# Residue swaps in a nanobody against DivK

The target is the polar-differentiation response regulator DivK, from Planctomycetia.

Target, DivK: MASPPSRSPDAPARNSRVLIVDDNKDLALSLARLLSILGYEVRTEFDGARGIEAAREFQPRAILLDIGLPRIDGYQVARTLRDEGLNMLIIAISGYGQEEDRRRSQQAGMDHHVTKPVDVKTIASLIGDPA

Binder, starting nanobody: QVQLQESGGGLVQPGGSLRLSCAASGLSSDLNKWSWYRQAPGKERELVATTGSFGSPAQYADSVKGRFTISRDNAKNTVSLQMNSLKPEDTAVYYCNLLEFSGLGLDEYWGQGTQVTVSS

Residues are numbered sequentially along each chain. Structures and outcomes alike are computed, not measured: every effect reported here rests on how a structure prediction model rates the interface.

## D30Y + S102D + L104F + G105H

The starting nanobody is the first parent. In its CDR1, Asp30 forms a salt bridge with target Lys121. In CDR3, Leu104 packs against target Leu27, Leu31, Leu34 and Val118, while Ser102 and Gly105 make only slight contact with target Asp119 and Leu34. Pick the right word for the quadruple mutant's binding: stronger or weaker?

Prediction: Weaker, by a large margin. The parent stays as it is. No reliable placement emerges for the new side chains, so their contacts can't be read. Losing the negative charge that faces Lys121 may contribute, but four swaps made together can't be told apart.

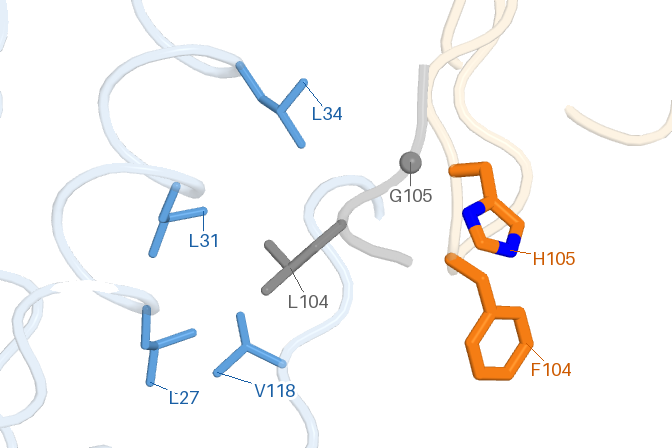
Close-up of L104F and G105H laid onto the earlier design's pose, with the old side chains gray, the new ones orange, and target Leu27, Leu31, Leu34 and Val118 blue. Each close-up shows one of several predicted models, with close polar atoms joined by dashes; some don't hold up in repeat predictions, and the text doesn't count them.

## K33Y + F101N + L104G + L106R

The side chain of binder Lys33, in CDR1, hydrogen-bonds to the backbone of target Ile37. The other three positions are in CDR3: Phe101 packs on target Leu34, Ile37, Leu38 and Val120, Leu104 on Leu27, Leu31, Leu34 and Val118, and Leu106 on Leu34. How would this mutant change the interaction with the target?

Prediction: It would weaken it, and greatly. The parent is unchanged. The modelled interface is too uncertain to show what the new residues touch. A likely reason is that three greasy side chains give way to polar, absent or charged ones, though the share of each swap is unknown.

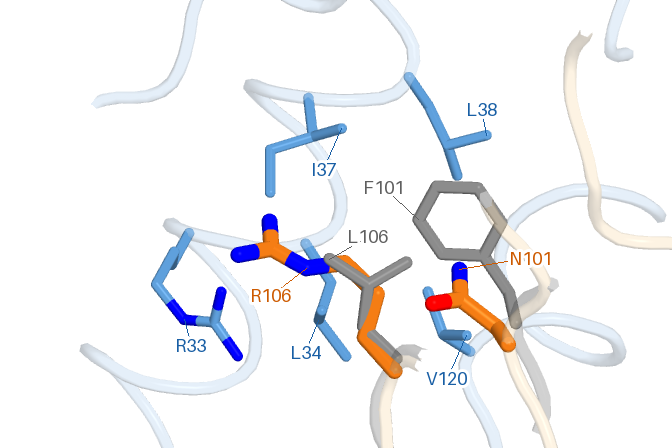
Close-up of L106R and F101N laid onto the earlier design's pose, with target Arg33, Leu34, Ile37, Leu38 and Val120.

## G103H

Binder Gly103, in CDR3, works through its backbone, which hydrogen-bonds to target Asp119 and to the backbone of target Val120. Can I order G103H without worrying about losing binding?

Prediction: No, binding likely drops, by a clear margin. The parent keeps its glycine. The position of His103 is not predicted with confidence. Glycine has no side chain, so the added bulk may disturb this close backbone contact.

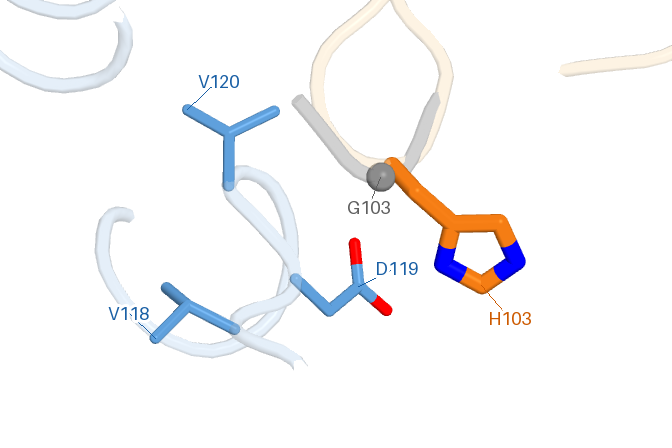
Close-up of G103H, with target Val118, Asp119 and Val120.

## L106R

This mutant tests one swap on its own. Binder Leu106, in CDR3, packs on target Leu34, a helix residue. Pick the right word for the L106R mutant's binding: stronger or weaker?

Prediction: Weaker, by a large margin. Leu106 stays in the parent. Where Arg106 would sit is unclear, so no replacement contact can be named. The probable problem is a positive charge placed where a greasy side chain met leucine.

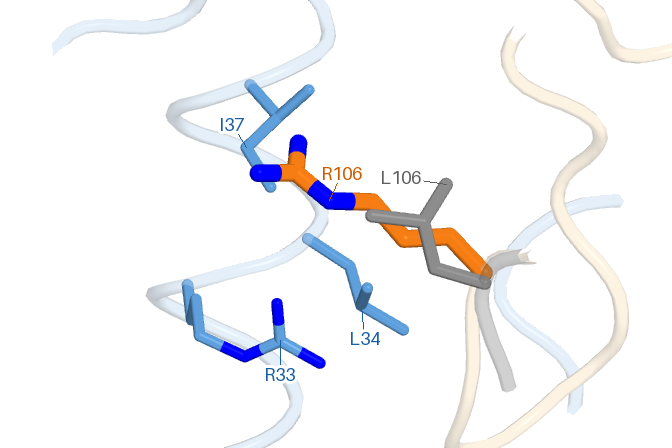
Close-up of L106R laid onto the earlier design's pose, with target Arg33, Leu34 and Ile37.

## L31S

Binder Leu31, in CDR1, packs on target Leu38, Val120 and Lys121. How would L31S change the interaction with the target?

Prediction: It would weaken it, by a clear margin. The parent keeps Leu31. The model leaves the serine's contacts unresolved. Serine is smaller and more polar than leucine, so it probably offers less to Leu38 and Val120.

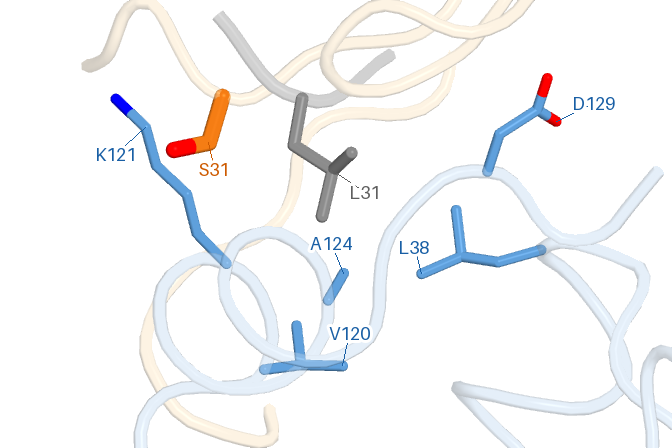
Close-up of L31S, with target Leu38, Val120, Lys121, Ala124 and Asp129.

## F101V + G103N + L104I + L106Q

All four swaps are in the binder's CDR3. Phe101 packs on target Leu34, Ile37, Leu38 and Val120; Leu104 on Leu27, Leu31, Leu34 and Val118; and Leu106 on Leu34. The backbone of Gly103 hydrogen-bonds to Asp119 and to the backbone of Val120. Can I order this mutant without worrying about losing binding?

Prediction: No, binding likely drops, and steeply. The parent stands. None of the four new residues has a trustworthy position. Polar Gln106 facing Leu34 is one plausible cause, but the group can't be separated into its parts.

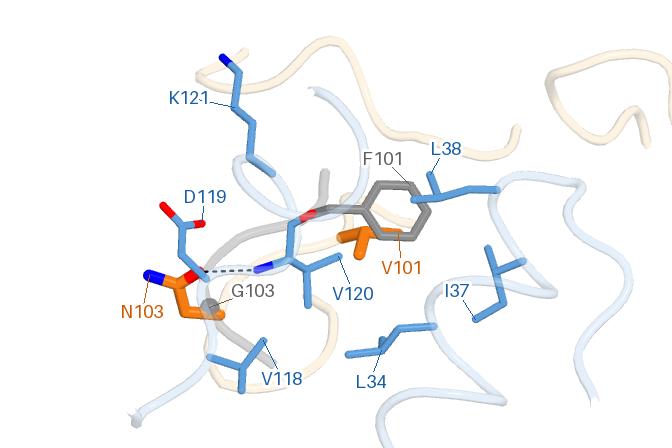
Close-up of F101V and G103N, with target Leu34, Ile37, Leu38, Val118, Asp119, Val120 and Lys121.

## L31Q

Back in CDR1, binder Leu31 still packs on target Leu38, Val120 and Lys121. Pick the right word for the L31Q mutant's binding: stronger or weaker?

Prediction: Weaker, by a large margin. Leu31 remains in the parent. Gln31 can't be placed with any certainty. Glutamine is about as large as leucine but polar, which suggests that size alone does not satisfy this greasy contact.

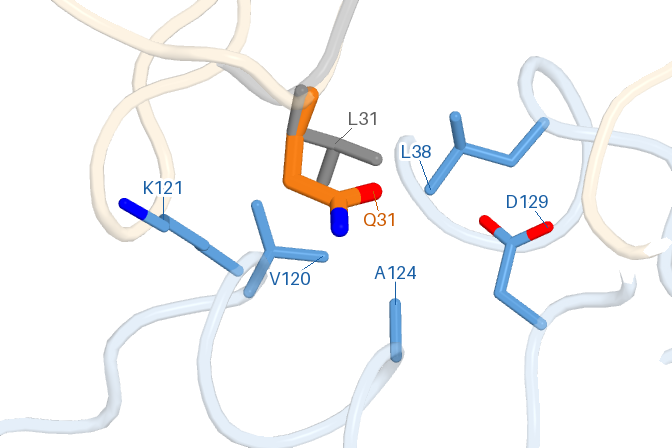
Close-up of L31Q laid onto the earlier design's pose, with target Leu38, Val120, Lys121, Ala124 and Asp129.

## L104E

Binder Leu104, in CDR3, packs on target Leu27, Leu31, Leu34 and Val118. How would L104E change the interaction with the target?

Prediction: It would weaken it, and greatly. The parent keeps Leu104. The modelled complex gives no dependable view of Glu104. A negative charge among three leucines and a valine is the likely reason.

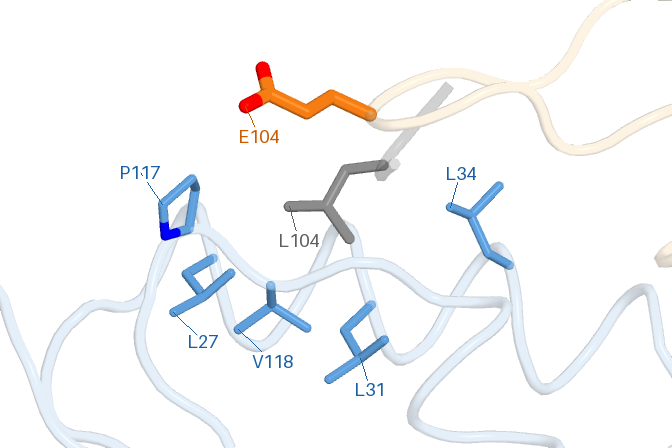
Close-up of L104E laid onto the earlier design's pose, with target Leu27, Leu31, Leu34, Pro117 and Val118.

## L31F

The same CDR1 leucine, binder Leu31, packs on target Leu38, Val120 and Lys121. Can I order L31F without worrying about losing binding?

Prediction: Yes, binding should improve, by a clear margin. L31F is carried forward, and the mutant becomes the parent. Phe31 packs on the same three target residues as leucine did. Its larger, aromatic side chain probably fills that contact better.

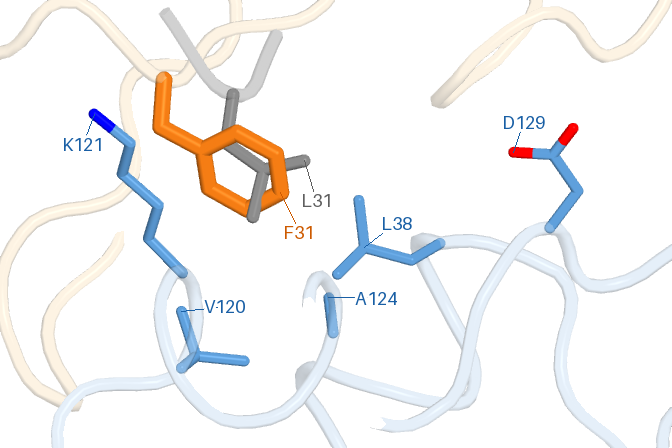
Close-up of L31F, with target Leu38, Val120, Lys121, Ala124 and Asp129.

## F54L + S56G + L99K + S102T

In the new parent's CDR2, Phe54 packs on target Ala124 and Asp129, and Ser56 lightly touches Asp129, Pro130 and Ala131. In CDR3, Leu99 just reaches target Ile37, and Ser102 has no steady contact. Pick the right word for this mutant's binding: stronger or weaker?

Prediction: Neither; about equal. The parent does not change. Leu54 keeps the contacts with Ala124 and Asp129, Gly56 loses its light ones, Lys99 now packs on Ile37, and Thr102 still touches nothing steadily. Small gains and losses may cancel out.

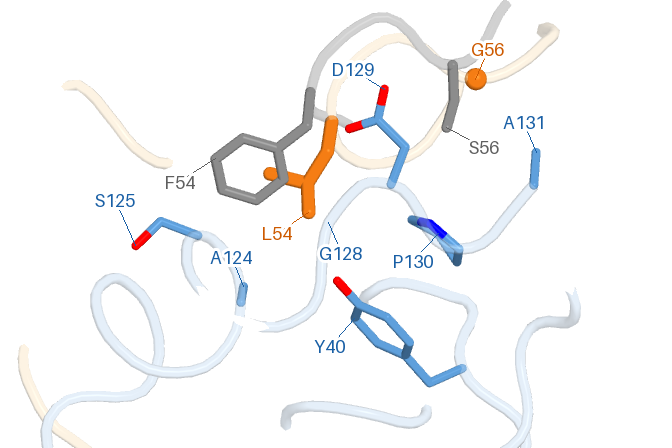
Close-up of F54L and S56G, with target Tyr40, Ala124, Ser125, Gly128, Asp129, Pro130 and Ala131.

## F31L + K33V + S102I + G105Y

In the parent's CDR1, Phe31 packs on target Leu38, Val120 and Lys121, and the side chain of Lys33 hydrogen-bonds to the backbone of Ile37. In CDR3, Ser102 has no steady target contact and Gly105 only brushes Leu34. How would this mutant change the interaction with the target?

Prediction: It would weaken it, and greatly. The parent keeps all four of its residues. The new side chains have no well-defined positions. Valine can't make the hydrogen bond that Lys33's side chain makes, which may matter, but the four swaps come as a set.

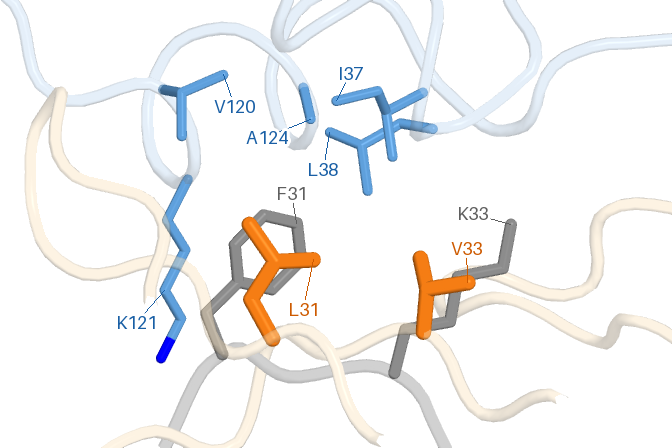
Close-up of F31L and K33V, with target Ile37, Leu38, Val120, Lys121 and Ala124.

## N32V + S53P + F54W + S102R

Binder Asn32, in CDR1, and Ser102, in CDR3, make no steady contact with the target. In CDR2, Ser53 lightly touches target Leu38, Asp129 and Pro130, while Phe54 packs on Ala124 and Asp129. Can I order this mutant without worrying about losing binding?

Prediction: Yes, binding should improve, by a large margin. All four swaps join L31F in the new parent. Trp54 packs on target Tyr40, Ala124, Gly128, Asp129 and Pro130, and Pro53 on Leu38. Arg102 grazes Asp119, and Val32 still touches nothing steadily. Elsewhere, Phe31 gains Ala124 but loses Val120, Pro57 gains Ala131, and Asp30 loses its salt bridge with Lys121. Tryptophan's larger aromatic surface may explain much of the gain, though no single swap is isolated.

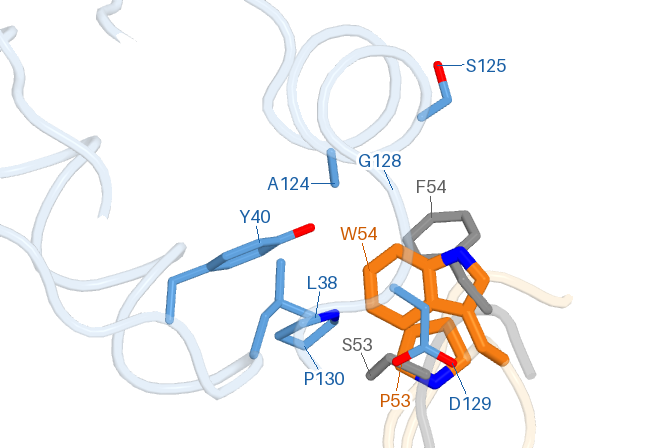
Close-up of F54W and S53P, with target Leu38, Tyr40, Ala124, Ser125, Gly128, Asp129 and Pro130.

## S29D + K33I + F101Y + L106F

In the parent's CDR1, Ser29 lightly touches target Lys121, and the side chain of Lys33 hydrogen-bonds to the backbone of Ile37. In CDR3, Phe101 packs on Leu34, Ile37, Leu38 and Val120, and Leu106 on Leu34. Pick the right word for this mutant's binding: stronger or weaker?

Prediction: Weaker, by a large margin. The parent holds. The model commits to no arrangement for the new residues. Isoleucine can't replace the hydrogen bond from Lys33's side chain, a possible cause that the other three swaps leave unproven.

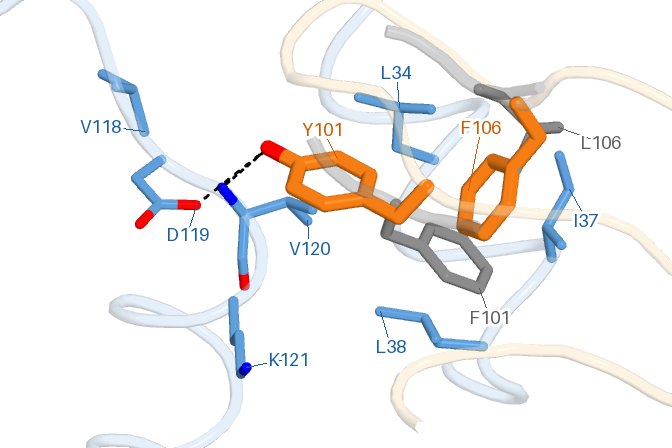
Close-up of F101Y and L106F, with target Leu34, Ile37, Leu38, Val118, Asp119, Val120 and Lys121.

## G103W

The backbone of binder Gly103, in CDR3, still hydrogen-bonds to target Asp119 and to the backbone of Val120. How would G103W change the interaction with the target?

Prediction: It would weaken it, and greatly. Gly103 stays in the parent. Trp103 packs on target Val118 and Asp119 and keeps the backbone bond with Val120, but the hydrogen bond to Asp119 is gone. Nearby, Phe101 loses Leu34 and Leu104 loses Val118. The large side chain probably costs more contact than it brings.

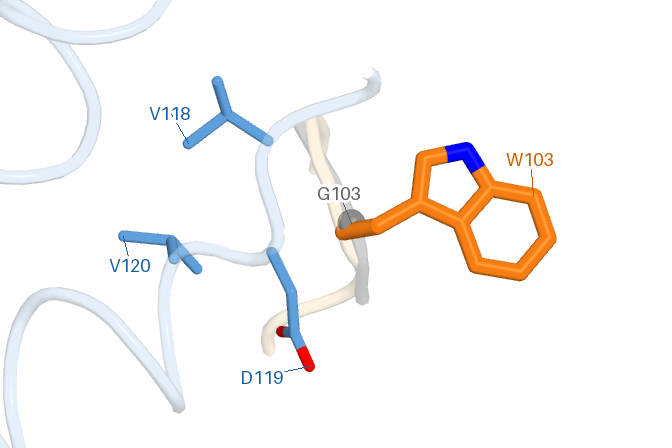
Close-up of G103W, with target Val118, Asp119 and Val120.

## F31I + S56R + R102Y + G103Y

In the parent, Phe31 in CDR1 packs on target Leu38, Lys121 and Ala124, and Ser56 in CDR2 lightly touches Asp129 and Ala131. In CDR3, Arg102 grazes Asp119, and the backbone of Gly103 hydrogen-bonds to Asp119 and to the backbone of Val120. Can I order this mutant without worrying about losing binding?

Prediction: No, binding likely drops, and steeply. The parent is kept. The new contacts remain unknown because the model is unsure of the pose. Bulk at position 103 is a reasonable suspect, but the swaps are not tested apart.

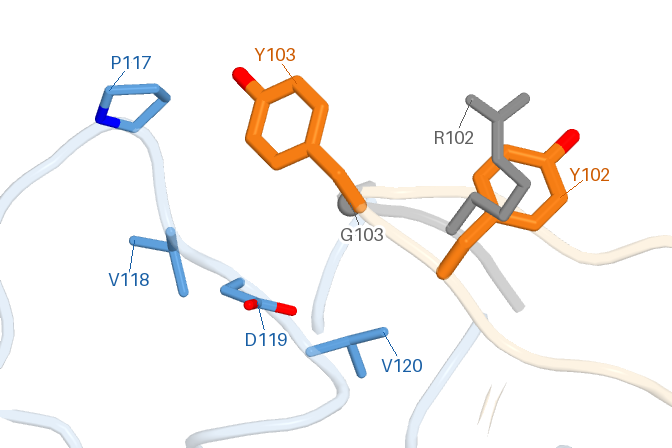
Close-up of G103Y and R102Y, with target Pro117, Val118, Asp119 and Val120.

## The best design overall

The best design is the last parent, which carries L31F + N32V + S53P + F54W + S102R. It is predicted to bind far more strongly than the starting nanobody.

Final nanobody: QVQLQESGGGLVQPGGSLRLSCAASGLSSDFVKWSWYRQAPGKERELVATTGPWGSPAQYADSVKGRFTISRDNAKNTVSLQMNSLKPEDTAVYYCNLLEFRGLGLDEYWGQGTQVTVSS

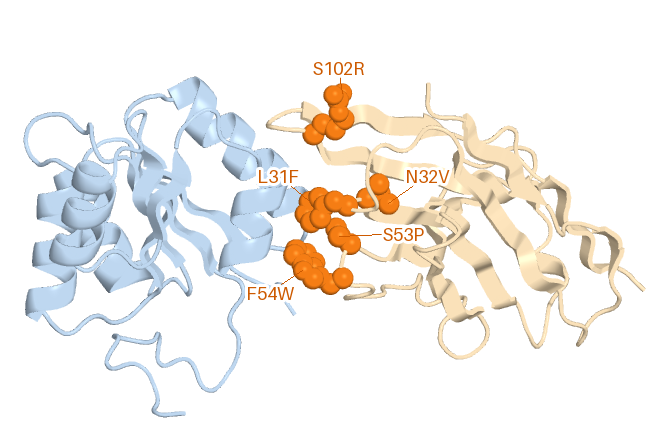
The whole final complex, with the target pale blue, the binder pale orange, and the side chains that differ from the start shown as orange spheres.

## What this target wants from a binder

The predictions favor a greasy CDR3 against the target's Leu27, Leu31, Leu34, Ile37, Leu38, Val118 and Val120. Binder Phe101, Leu104 and Leu106 fill this role. Charge is the clearest thing to avoid: L104E and L106R each fail alone. Other greasy residues at these three positions appear only within failing groups, so they remain unsettled.

Position 31 favors a large, greasy side chain, with phenylalanine ahead of leucine. Serine and glutamine each weaken predicted binding; isoleucine is seen only in a failing group.

Position 103 favors glycine, whose backbone meets Asp119 and Val120. Histidine and tryptophan each do worse alone, so added bulk is best avoided.

Lys33 is worth keeping for its side chain's hydrogen bond to the backbone of Ile37, although its replacements are tested only in groups. The salt bridge from Asp30 to Lys121 looks less essential, since the best design lacks it.

In CDR2, Trp54 beside Pro53 is favored for reaching Leu38, Tyr40, Ala124 and the loop from Gly128 to Pro130. Those swaps arrive together with two others, so their separate worth is still open.